# Shaping an antibody interface on an Xcc1710-like domain

The binder covers a mostly helical surface of an Xcc1710-like domain-containing protein from Pseudomonadota, where glutamates lie among small hydrophobic side chains and exposed backbone.

Target sequence: MKLHLHSDAGQPLFTGYGADHVLINDRRYESGLLLTPAGVEPAPWADARFETLVAAHFEWIAGHDLDILLFGTGTRLRFPHPALTRALVEARIGLEVMDIGALCRTYNILAGEGRQVGAAVLIEAG

Starting antibody Fv: VH: QVQLVQSGAEVKKPGASVKVSCKAFGYTFTKYIMHWVRQAPGQGLEWVGWIILNKDLTNYAQKFQGRVTMTRDTSISTAYMELSRLRSDDTAVYYCARLNPTTIHFDIWGQGTMVTVSS VL: DIQMTQSPSSVSASVGDRVTIACRASESIYIYVNWYQQRPGKAPQLLIYAASKLASGVPSRFSGSGSGTDFTLTINSLQPEDFATYYCQQLYTSPPTFGGGTKLEIK

In silico complex, binder last:
């Protein structure tokens, strides 16, 4: 899926997605990642499946300067066990869980508004 | 060389406090979570808590709530654990350990700090 | 909290023997078990992570297996340096928890 955006200087945004990838500023990524206004960051969940997520993954996210985390569970909506995400609550980071299409659109809106938002992308293909 | 170096042994009386330091070498200190683990003489390993070093954010084992404080000084790559209102059953070796967030294990341990609490 | 039950609490064995140590989680932890070796007076050292993956520099006589709730550490052809205490640990959820330990002694 391609996203129709007006490219602004310097800010990374989602420009497309599929079952096995996302596009950020037209660059293809095929492993799990974190996108923030500062850019794309390799994630410790790069090769994880949903069922292999652990508390330490969310503890790692909690160390980032974010107000909101958008967590993309891929092509279908799935909810991490609350015991895994407690560090986000302690860090006062709001958590929103969504599929990949909603993630890409919501991130682009919030980042475009200047929010301290992160998008955690899970890619399970391969 | 990647390593964690802890402060030296301490002898304390009941009711006192102790502050153990853990200095990191050879890696980017703030990219990791630091855990603290203790071991009473002849006993197993017991988790005390963790600190997210980038953001002075902490989580403590229930048994230590209200008595333990974990802090850090990022300018000198040093984590601290302070335990107050010491009791004789706090006598233990206290370890700092780095969590590797990719492989999900404690890959680097400090040498340990013996804290003895006796009258 | 997830409890880790480790057995046996001690083993007597000779150089050259095979030893198996078991660890059971109180609920499924998938593969997130680590095994540590601790020599007297020293900090624990990682042997196995993710249930079965050997840490760098660990001899191939060590192996781990299991998933879900039941895990084992196996030491083939014991060497004199293997006489130590061994701990399993789960890191699926916080708080991390350890088994009670297995002391491996010379017979």
């Amino acid at each position: 899926m391609k996203l129709h955006l007006h490219s602004d200087a310097g800010q990374p945004l989602f420009t497309g997605y599929g079952a096995d990838h996302v596009l950020i500023n037209d660059r293809r990524y095929e492993s799990g990642l974190l996108l923030t206004p500062a850019g794309v960051e390799p994630a410790p969940w790069a090769d994880a499946r949903f069922e292999t997520l652990v508390a330490a993954h969310f503890e790692w996210i909690a160390g980032h300067d974010l107000d909101i985390l958008l967590f993309g569970t891929g092509t279908r909506l799935r909810f991490p066990h609350p015991a895994l995400t407690r560090a986000l609550v302690e860090a006062r980071i709001g958590l929103e869980v969504m599929d990949i299409g909603a993630l890409c659109r919501t991130y682009n809106i919030l980042a475009g508004e200047g929010r301290q938002v992160g998008a955690a992308v899970l890619i399970e293909a391969g | 060389q990647v390593q964690l170096v802890q402060s030296g042994a301490e002898v304390k009386k009941p009711g006192a406090s102790v502050k153990v330091s853990c200095k990191a070498f050879g890696y980017t200190f703030t990219k990791y979570i630091m855990h603290w683990v203790r071991q009473a003489p002849g006993q197993g390993l017991e988790w005390v808590g963790w600190i997210i070093l980038n953001k002075d954010l902490t989580n403590y084992a229930q048994k230590f709530q209200g008595r333990v404080t974990m802090t850090r000084d990022t300018s000198i790559s040093t984590a601290y654990m302070e335990l107050s209102r010491l009791r004789s059953d706090d006598t233990a070796v206290y370890y700092c350990a780095r969590l590797n967030p990719t492989t999900i294990h404690f890959d680097i341990w400090g040498q340990g700090t013996m804290v003895t609490v006796s009258s | 909290d997830i409890q880790m039950t480790q057995s046996p609490s001690s083993v007597s064995a000779s150089v050259g023997d095979r030893v198996t140590i078991a660890c059971r989680a109180s609920e499924s932890i998938y593969i997130y078990v680590n095994w540590y070796q601790q020599r007297p007076g020293k900090a624990p050292q990682l042997l196995i992570y993710a249930a079965s993956k050997l840490a760098s520099g660990v001899p191939s006589r060590f192996s781990g297996s299991g998933s879900g709730t039941d895990f084992t550490l196996t030491i083939n052809s014991l060497q004199p340096e293997d006489f130590a205490t061994y701990y399993c640990q789960q890191l699926y959820t916080s708080p991390p928890t350890f088994g009670g330990g297995t002391k491996l002694e010379i017979k």

All structures and binding changes here are computed, not measured. Numbering is sequential along each chain. Binder residues are marked heavy-chain or light-chain, and unmarked residues are the target's. The baseline is the best design so far.

## 1. Light-chain Tyr30 and Tyr32

In CDR-L1, light-chain Tyr30 hydrogen-bonds to Arg49 and touches Thr52, while light-chain Tyr32 bonds to Thr52's backbone and rests against Thr52 and Val54. Is it neutral to put isoleucine in place of the first and phenylalanine in place of the second?

No, it is predicted to be beneficial, and both mutations enter the baseline. Phenylalanine keeps the packing, while isoleucine only grazes Glu51. The tyrosines' hydrogen bonds vanish, and heavy-chain Trp50 loses its Glu59 bond and Ala87 contact, so the contacts do not explain the gain.

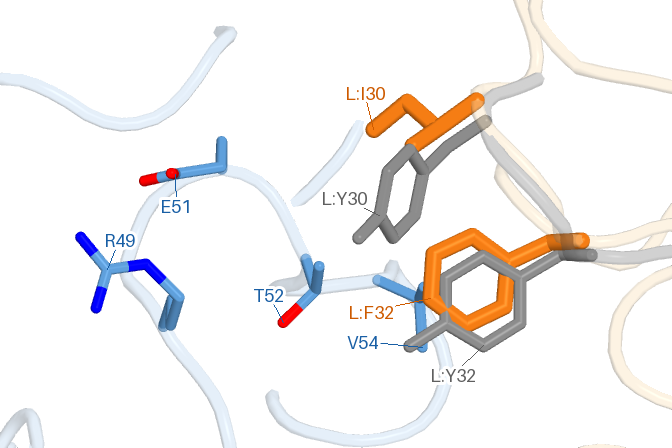
Light-chain Ile30 and Phe32 (orange) replace tyrosines (gray) near target Arg49, Glu51, Thr52 and Val54 (blue). Each close-up shows one of several predicted models, with close polar atoms joined by dashes; the discussion ignores those that don't recur across predictions.

## 2. Heavy-chain Lys55

This CDR-H2 lysine hydrogen-bonds to the backbone of Ala62 and His64 and touches Gly63. What happens with tyrosine in its place?

Predicted binding gets much weaker. Tyrosine lies against Gly63 and Asp65 without those bonds, although heavy-chain Trp50 regains its Glu59 bond. Lysine's amine probably suits the carbonyls exposed at this helix end.

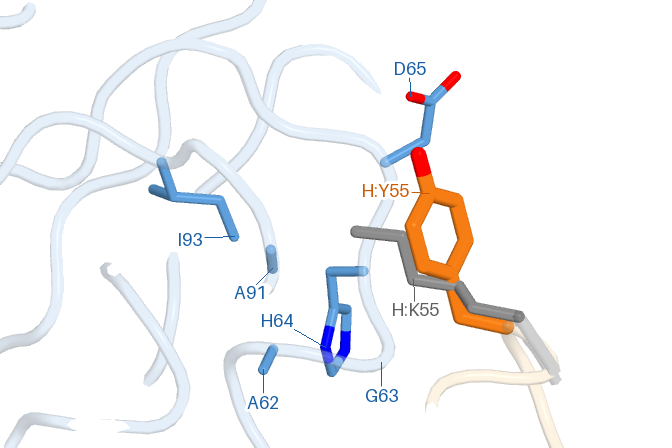
Tyrosine in place of heavy-chain Lys55, near Ala62, Gly63, His64 and Asp65.

## 3. Heavy-chain Ile33

Suppose we put tyrosine in place of heavy-chain Ile33, which meets Glu59 from CDR-H1. Is that an upgrade?

No, it is a large predicted downgrade. Tyrosine keeps the contact and adds a hydrogen bond to Glu59, and neighbouring packing increases. The contacts leave the loss unexplained, though the ring may be too bulky.

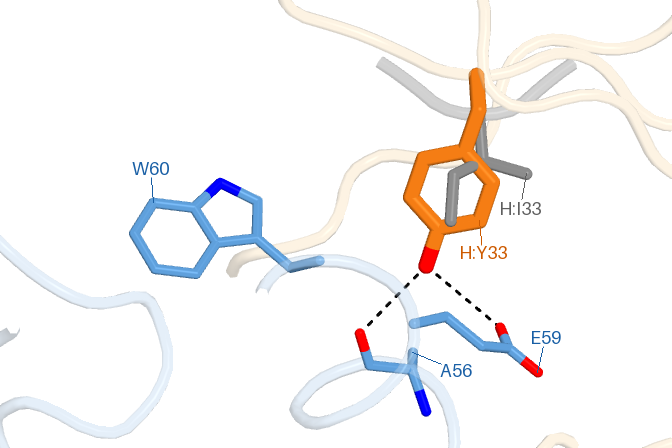
Tyrosine in place of heavy-chain Ile33, near Glu59.

## 4. Heavy-chain Leu99 and Thr102

In CDR-H3, heavy-chain Leu99 rests on Ala56 and heavy-chain Thr102 brushes Pro44. With valine and proline in their respective places, is the call keep, cut or indifferent?

Cut: modelled binding worsens sharply. Proline still brushes Pro44, but valine makes no lasting contact. Valine's shorter reach or proline's constraint on the loop could be responsible.

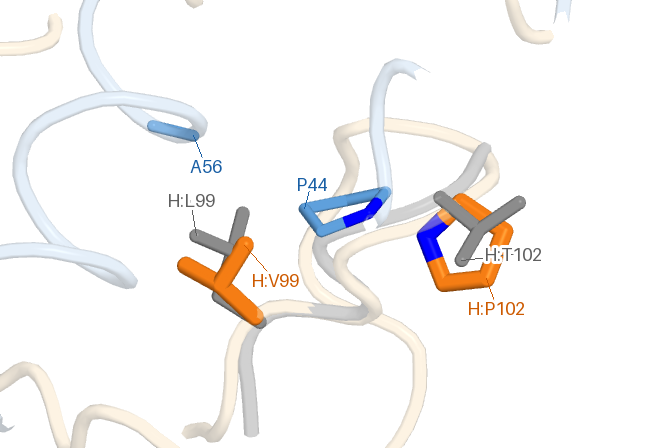
Heavy-chain Val99 and Pro102 replace leucine and threonine near Ala56 and Pro44.

## 5. Light-chain Ile30 and Ser94

Light-chain Ile30 grazes Glu51, and light-chain Ser94, in CDR-L3, hydrogen-bonds to Glu59. Is it neutral to put tyrosine and aspartate in their respective places?

No, it is predicted to be very detrimental. Tyrosine touches Thr52, and aspartate makes a backbone hydrogen bond with Arg86 but brings negative charge beside Glu59. Repulsion is plausible, though neither mutation is tested alone.

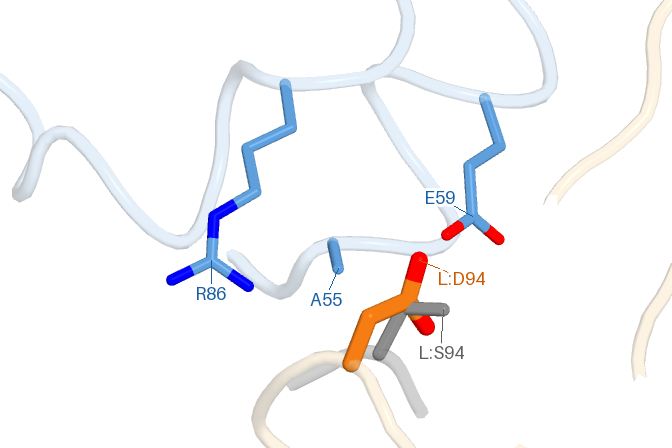
Aspartate in place of light-chain Ser94, near Glu59 and Arg86.

## 6. Heavy-chain Pro101 and Ile104

In CDR-H3, heavy-chain Pro101 sits against Pro44 and Trp60, and heavy-chain Ile104 against Val54. What happens with glutamate in place of each?

Predicted binding gets far weaker, and the antibody cannot be placed reliably. Burying charges against these hydrophobic residues is probably costly.

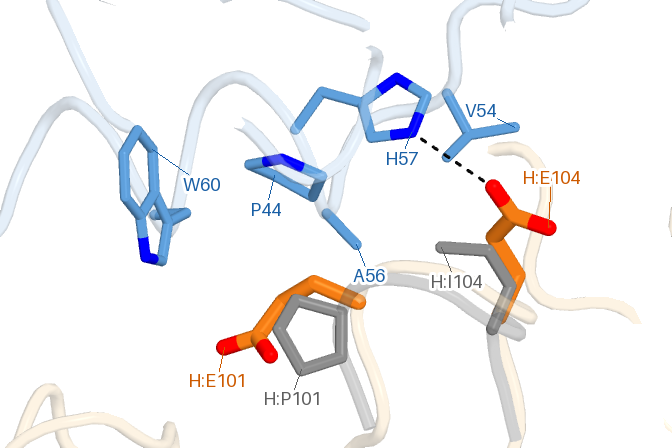
Glutamates in place of heavy-chain Pro101 and Ile104, with target Pro44, Val54 and Trp60.

## 7. Heavy-chain Pro101

Suppose we put tryptophan in place of heavy-chain Pro101, beside Pro44 and Trp60. Is that an upgrade?

No, the prediction is a wash, and proline stays. Tryptophan keeps Trp60 and trades Pro44 for Ala56 and Glu59, suggesting room for a larger hydrophobic group.

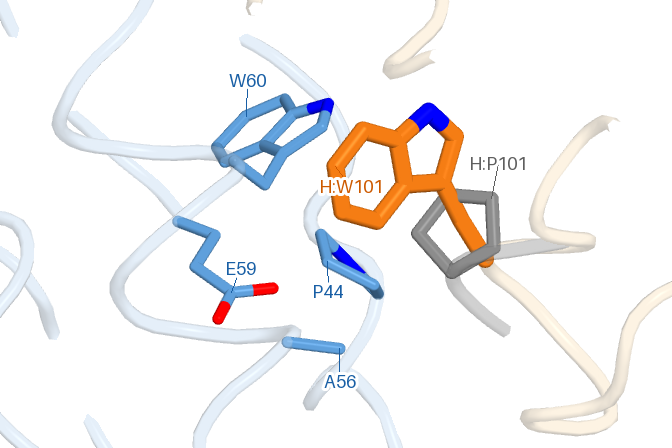
Tryptophan in place of heavy-chain Pro101, near Pro44, Ala56, Glu59 and Trp60.

## 8. Heavy-chain Lys55 and light-chain Phe32

The lysine bonds to the backbone of Ala62 and His64, while the phenylalanine covers Thr52 and Val54. Tyrosine in place of each: keep, cut or indifferent?

Cut: computed binding falls steeply. Light-chain Tyr32 recovers its bond to Thr52's backbone, but heavy-chain Tyr55 merely touches Gly63. Trial 2 suggests that the lysine mutation is enough to explain the fall.

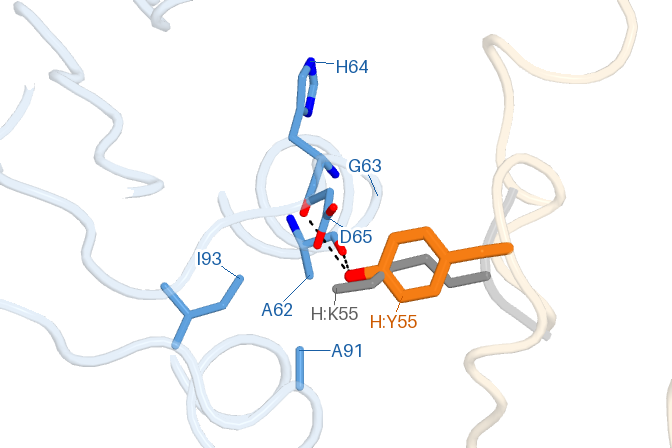
Tyrosine in place of heavy-chain Lys55, near Ala62, Gly63 and His64.

## 9. Heavy-chain Leu57 and light-chain Leu91

Heavy-chain Leu57, in CDR-H2, lies against Glu90 and Ala91, while light-chain Leu91 skims Val54. Is it neutral to put histidine and isoleucine in their respective places?

No, it is strongly detrimental in the model. Isoleucine still skims Val54, but histidine loses Glu90, and heavy-chain Lys55 loses its Ala62 bond. The polar ring may fit poorly, though its effect is not isolated.

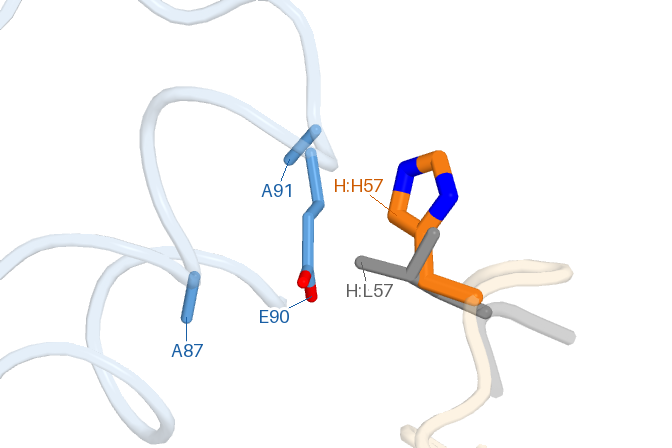
Histidine in place of heavy-chain Leu57, near Glu90 and Ala91.

## 10. Heavy-chain Leu57

What happens with tryptophan in place of heavy-chain Leu57, which spans Glu90 and Ala91?

Predicted binding weakens greatly. Despite its size, tryptophan retains only Ala91, so leucine's shape seems to matter more than hydrophobic bulk.

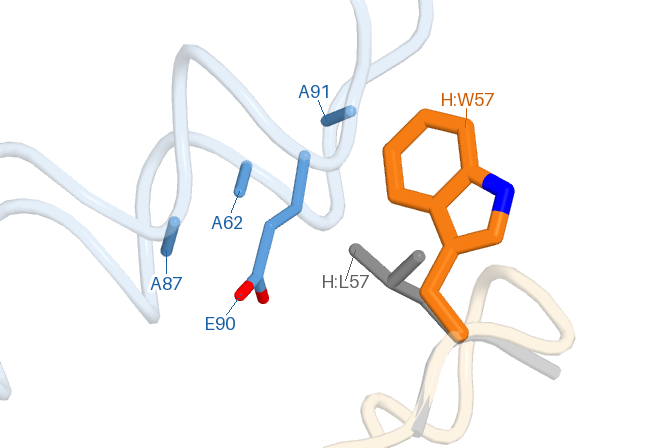
Tryptophan in place of heavy-chain Leu57, near Glu90 and Ala91.

## 11. Heavy-chain Ile104 and light-chain Tyr92

Both touch Val54, and light-chain Tyr92, in CDR-L3, also meets Leu84 and bonds backbone to backbone with Ala55. Suppose we put tyrosine in place of the isoleucine and histidine in place of the tyrosine. Is that an upgrade?

No, it is a severe predicted downgrade, leaving no trustworthy binding geometry. Crowding near Val54 or poorer cover of Leu84 might contribute.

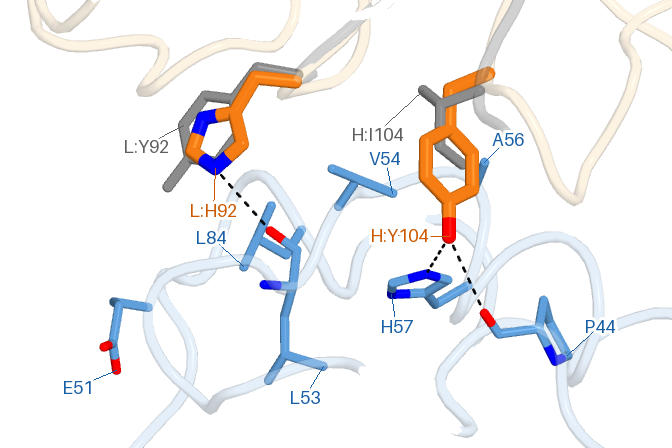
Heavy-chain Tyr104 and light-chain His92 replace isoleucine and tyrosine, shown with Val54 and Leu84.

## 12. Heavy-chain Asn54 and light-chain Ser94

The CDR-H2 asparagine hydrogen-bonds to Gly63's backbone, and the serine to Glu59. Serine in place of heavy-chain Asn54, with proline in place of light-chain Ser94: keep, cut or indifferent?

Indifferent: predicted binding is flat, and the baseline stands. The new serine preserves the Gly63 bond, while proline's contact with Ala55 may offset the lost Glu59 bond.

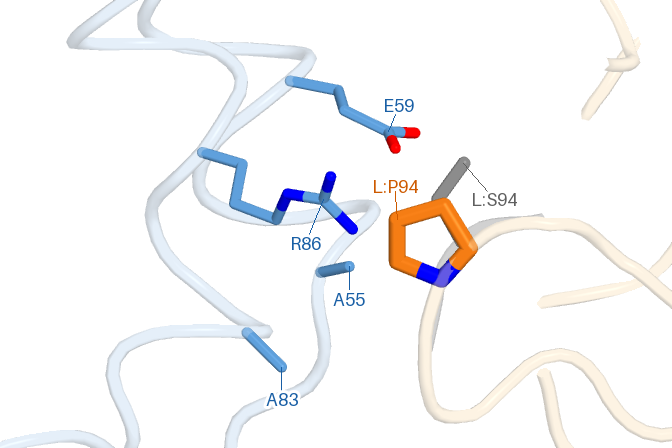
Proline in place of light-chain Ser94, near Ala55 and Glu59.

## 13. Heavy-chain Asn59

This CDR-H2 residue has no persistent target contact. Is isoleucine in its place neutral?

Yes, it is neutral in the model and is not retained. Isoleucine reaches Glu90, and neighbours gain contact with Ala87 and Gly63, but this packing apparently adds little.

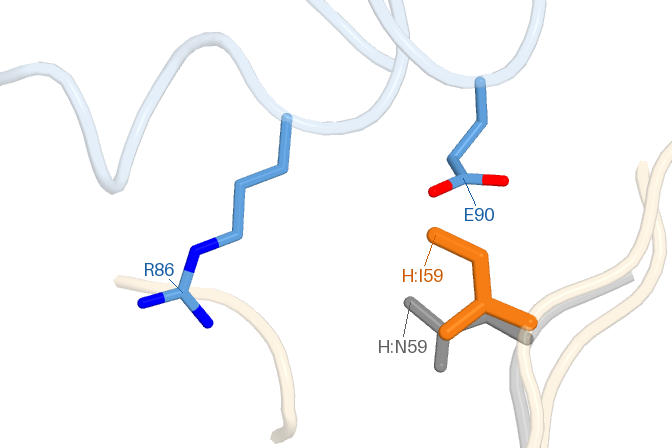
Isoleucine in place of heavy-chain Asn59, near Arg86 and Glu90.

## 14. Light-chain Pro96

This CDR-L3 proline does not consistently reach the target. What happens with tyrosine in its place?

Predicted binding improves, and the mutation joins the baseline. Tyrosine lies against Glu59 and hydrogen-bonds to it. Heavy-chain Trp50 regains its Glu59 bond and light-chain Thr93 bonds to Ala83's backbone, while light-chain Ser94 loses its Glu59 bond and light-chain Tyr92 leaves Val54. The ring probably fills unused space while delivering a donor to the carboxylate.

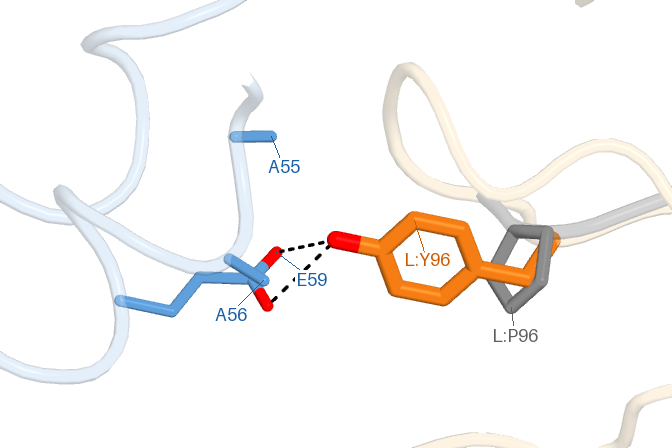
Tyrosine in place of light-chain Pro96, near Glu59.

## 15. Heavy-chain Lys55 and light-chain Tyr92

The lysine bonds to Ala62 and His64, while the tyrosine meets Leu84 and pairs with Ala55's backbone. Suppose we put isoleucine and methionine in their respective places. Is that an upgrade?

No, it is a predicted downgrade. Isoleucine touches Gly63, but its side chain cannot hydrogen-bond. Methionine keeps the backbone pairing but loses Leu84. Either loss could matter.

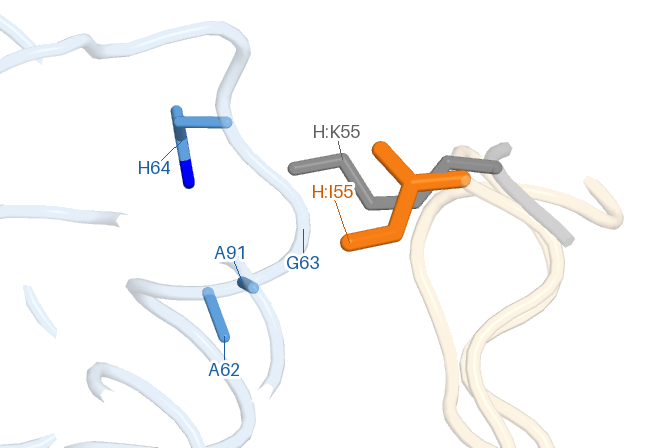
Isoleucine in place of heavy-chain Lys55, near Ala62, Gly63 and His64.

## 16. Light-chain Thr93

This CDR-L3 threonine hydrogen-bonds to Ala83's backbone. Valine in its place: keep, cut or indifferent?

Indifferent: computed binding is about level, so threonine stays. The similarly shaped valine nestles against Ala55 and Ala83, and light-chain Tyr92 regains Val54, perhaps compensating for the bond.

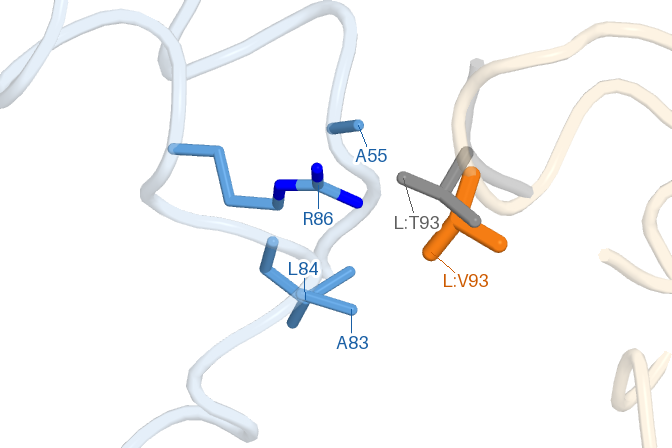
Valine in place of light-chain Thr93, near Ala55 and Ala83.

## 17. Heavy-chain Leu57

This leucine still contacts Glu90 and Ala91. Is lysine in its place neutral?

No, it is predicted to be highly detrimental. Lysine touches Glu90 without forming a salt bridge and loses Ala91, suggesting that this spot rewards nonpolar fit over opposite charge.

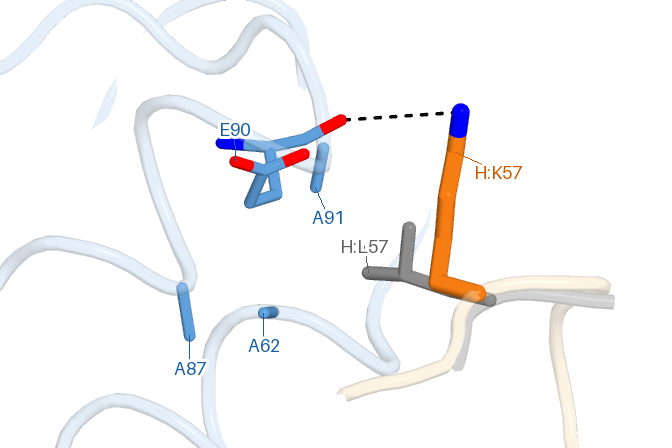
Lysine in place of heavy-chain Leu57, near Glu90 and Ala91.

## What this target wants

The best design comes from trial 14 and carries light-chain Ile30, Phe32 and Tyr96. Its interface is confidently modelled, and its predicted binding is far better than the starting design's.

Final sequence: VH: QVQLVQSGAEVKKPGASVKVSCKAFGYTFTKYIMHWVRQAPGQGLEWVGWIILNKDLTNYAQKFQGRVTMTRDTSISTAYMELSRLRSDDTAVYYCARLNPTTIHFDIWGQGTMVTVSS VL: DIQMTQSPSSVSASVGDRVTIACRASESIIIFVNWYQQRPGKAPQLLIYAASKLASGVPSRFSGSGSGTDFTLTINSLQPEDFATYYCQQLYTSPYTFGGGTKLEIK

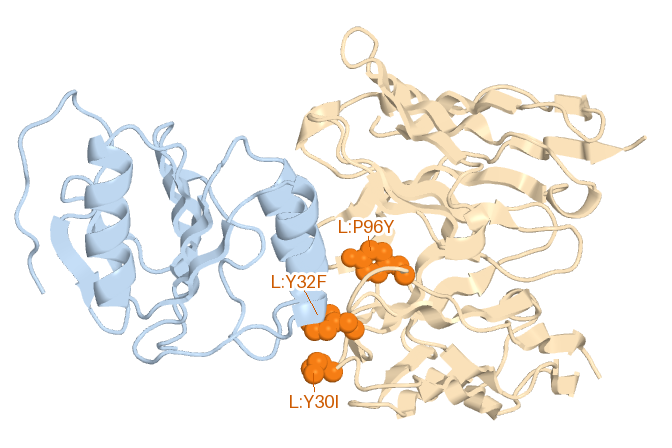
The final complex, with the target pale blue, the binder pale orange and the mutated side chains as orange spheres.

The predictions favor uncharged hydrogen-bond donors around Glu59, supplied by heavy-chain Trp50 and light-chain Tyr96, with heavy-chain Ile33 alongside. They favor heavy-chain Lys55 at the helix end and the branched, nonpolar heavy-chain Leu57 across Glu90 and Ala91. Hydrophobic cover comes from heavy-chain Pro101 on Pro44 and Trp60, heavy-chain Ile104 and light-chain Phe32 on Val54, and light-chain Tyr92 on Leu84. Light-chain positions 93 and 94 appear able to trade hydrogen bonds for packing.

The predictions disfavor acidic side chains beside Glu59 or the hydrophobic patch, and the rings tried at heavy-chain positions 33, 55 and 57. An added contact or hydrogen bond does not by itself promise better predicted binding.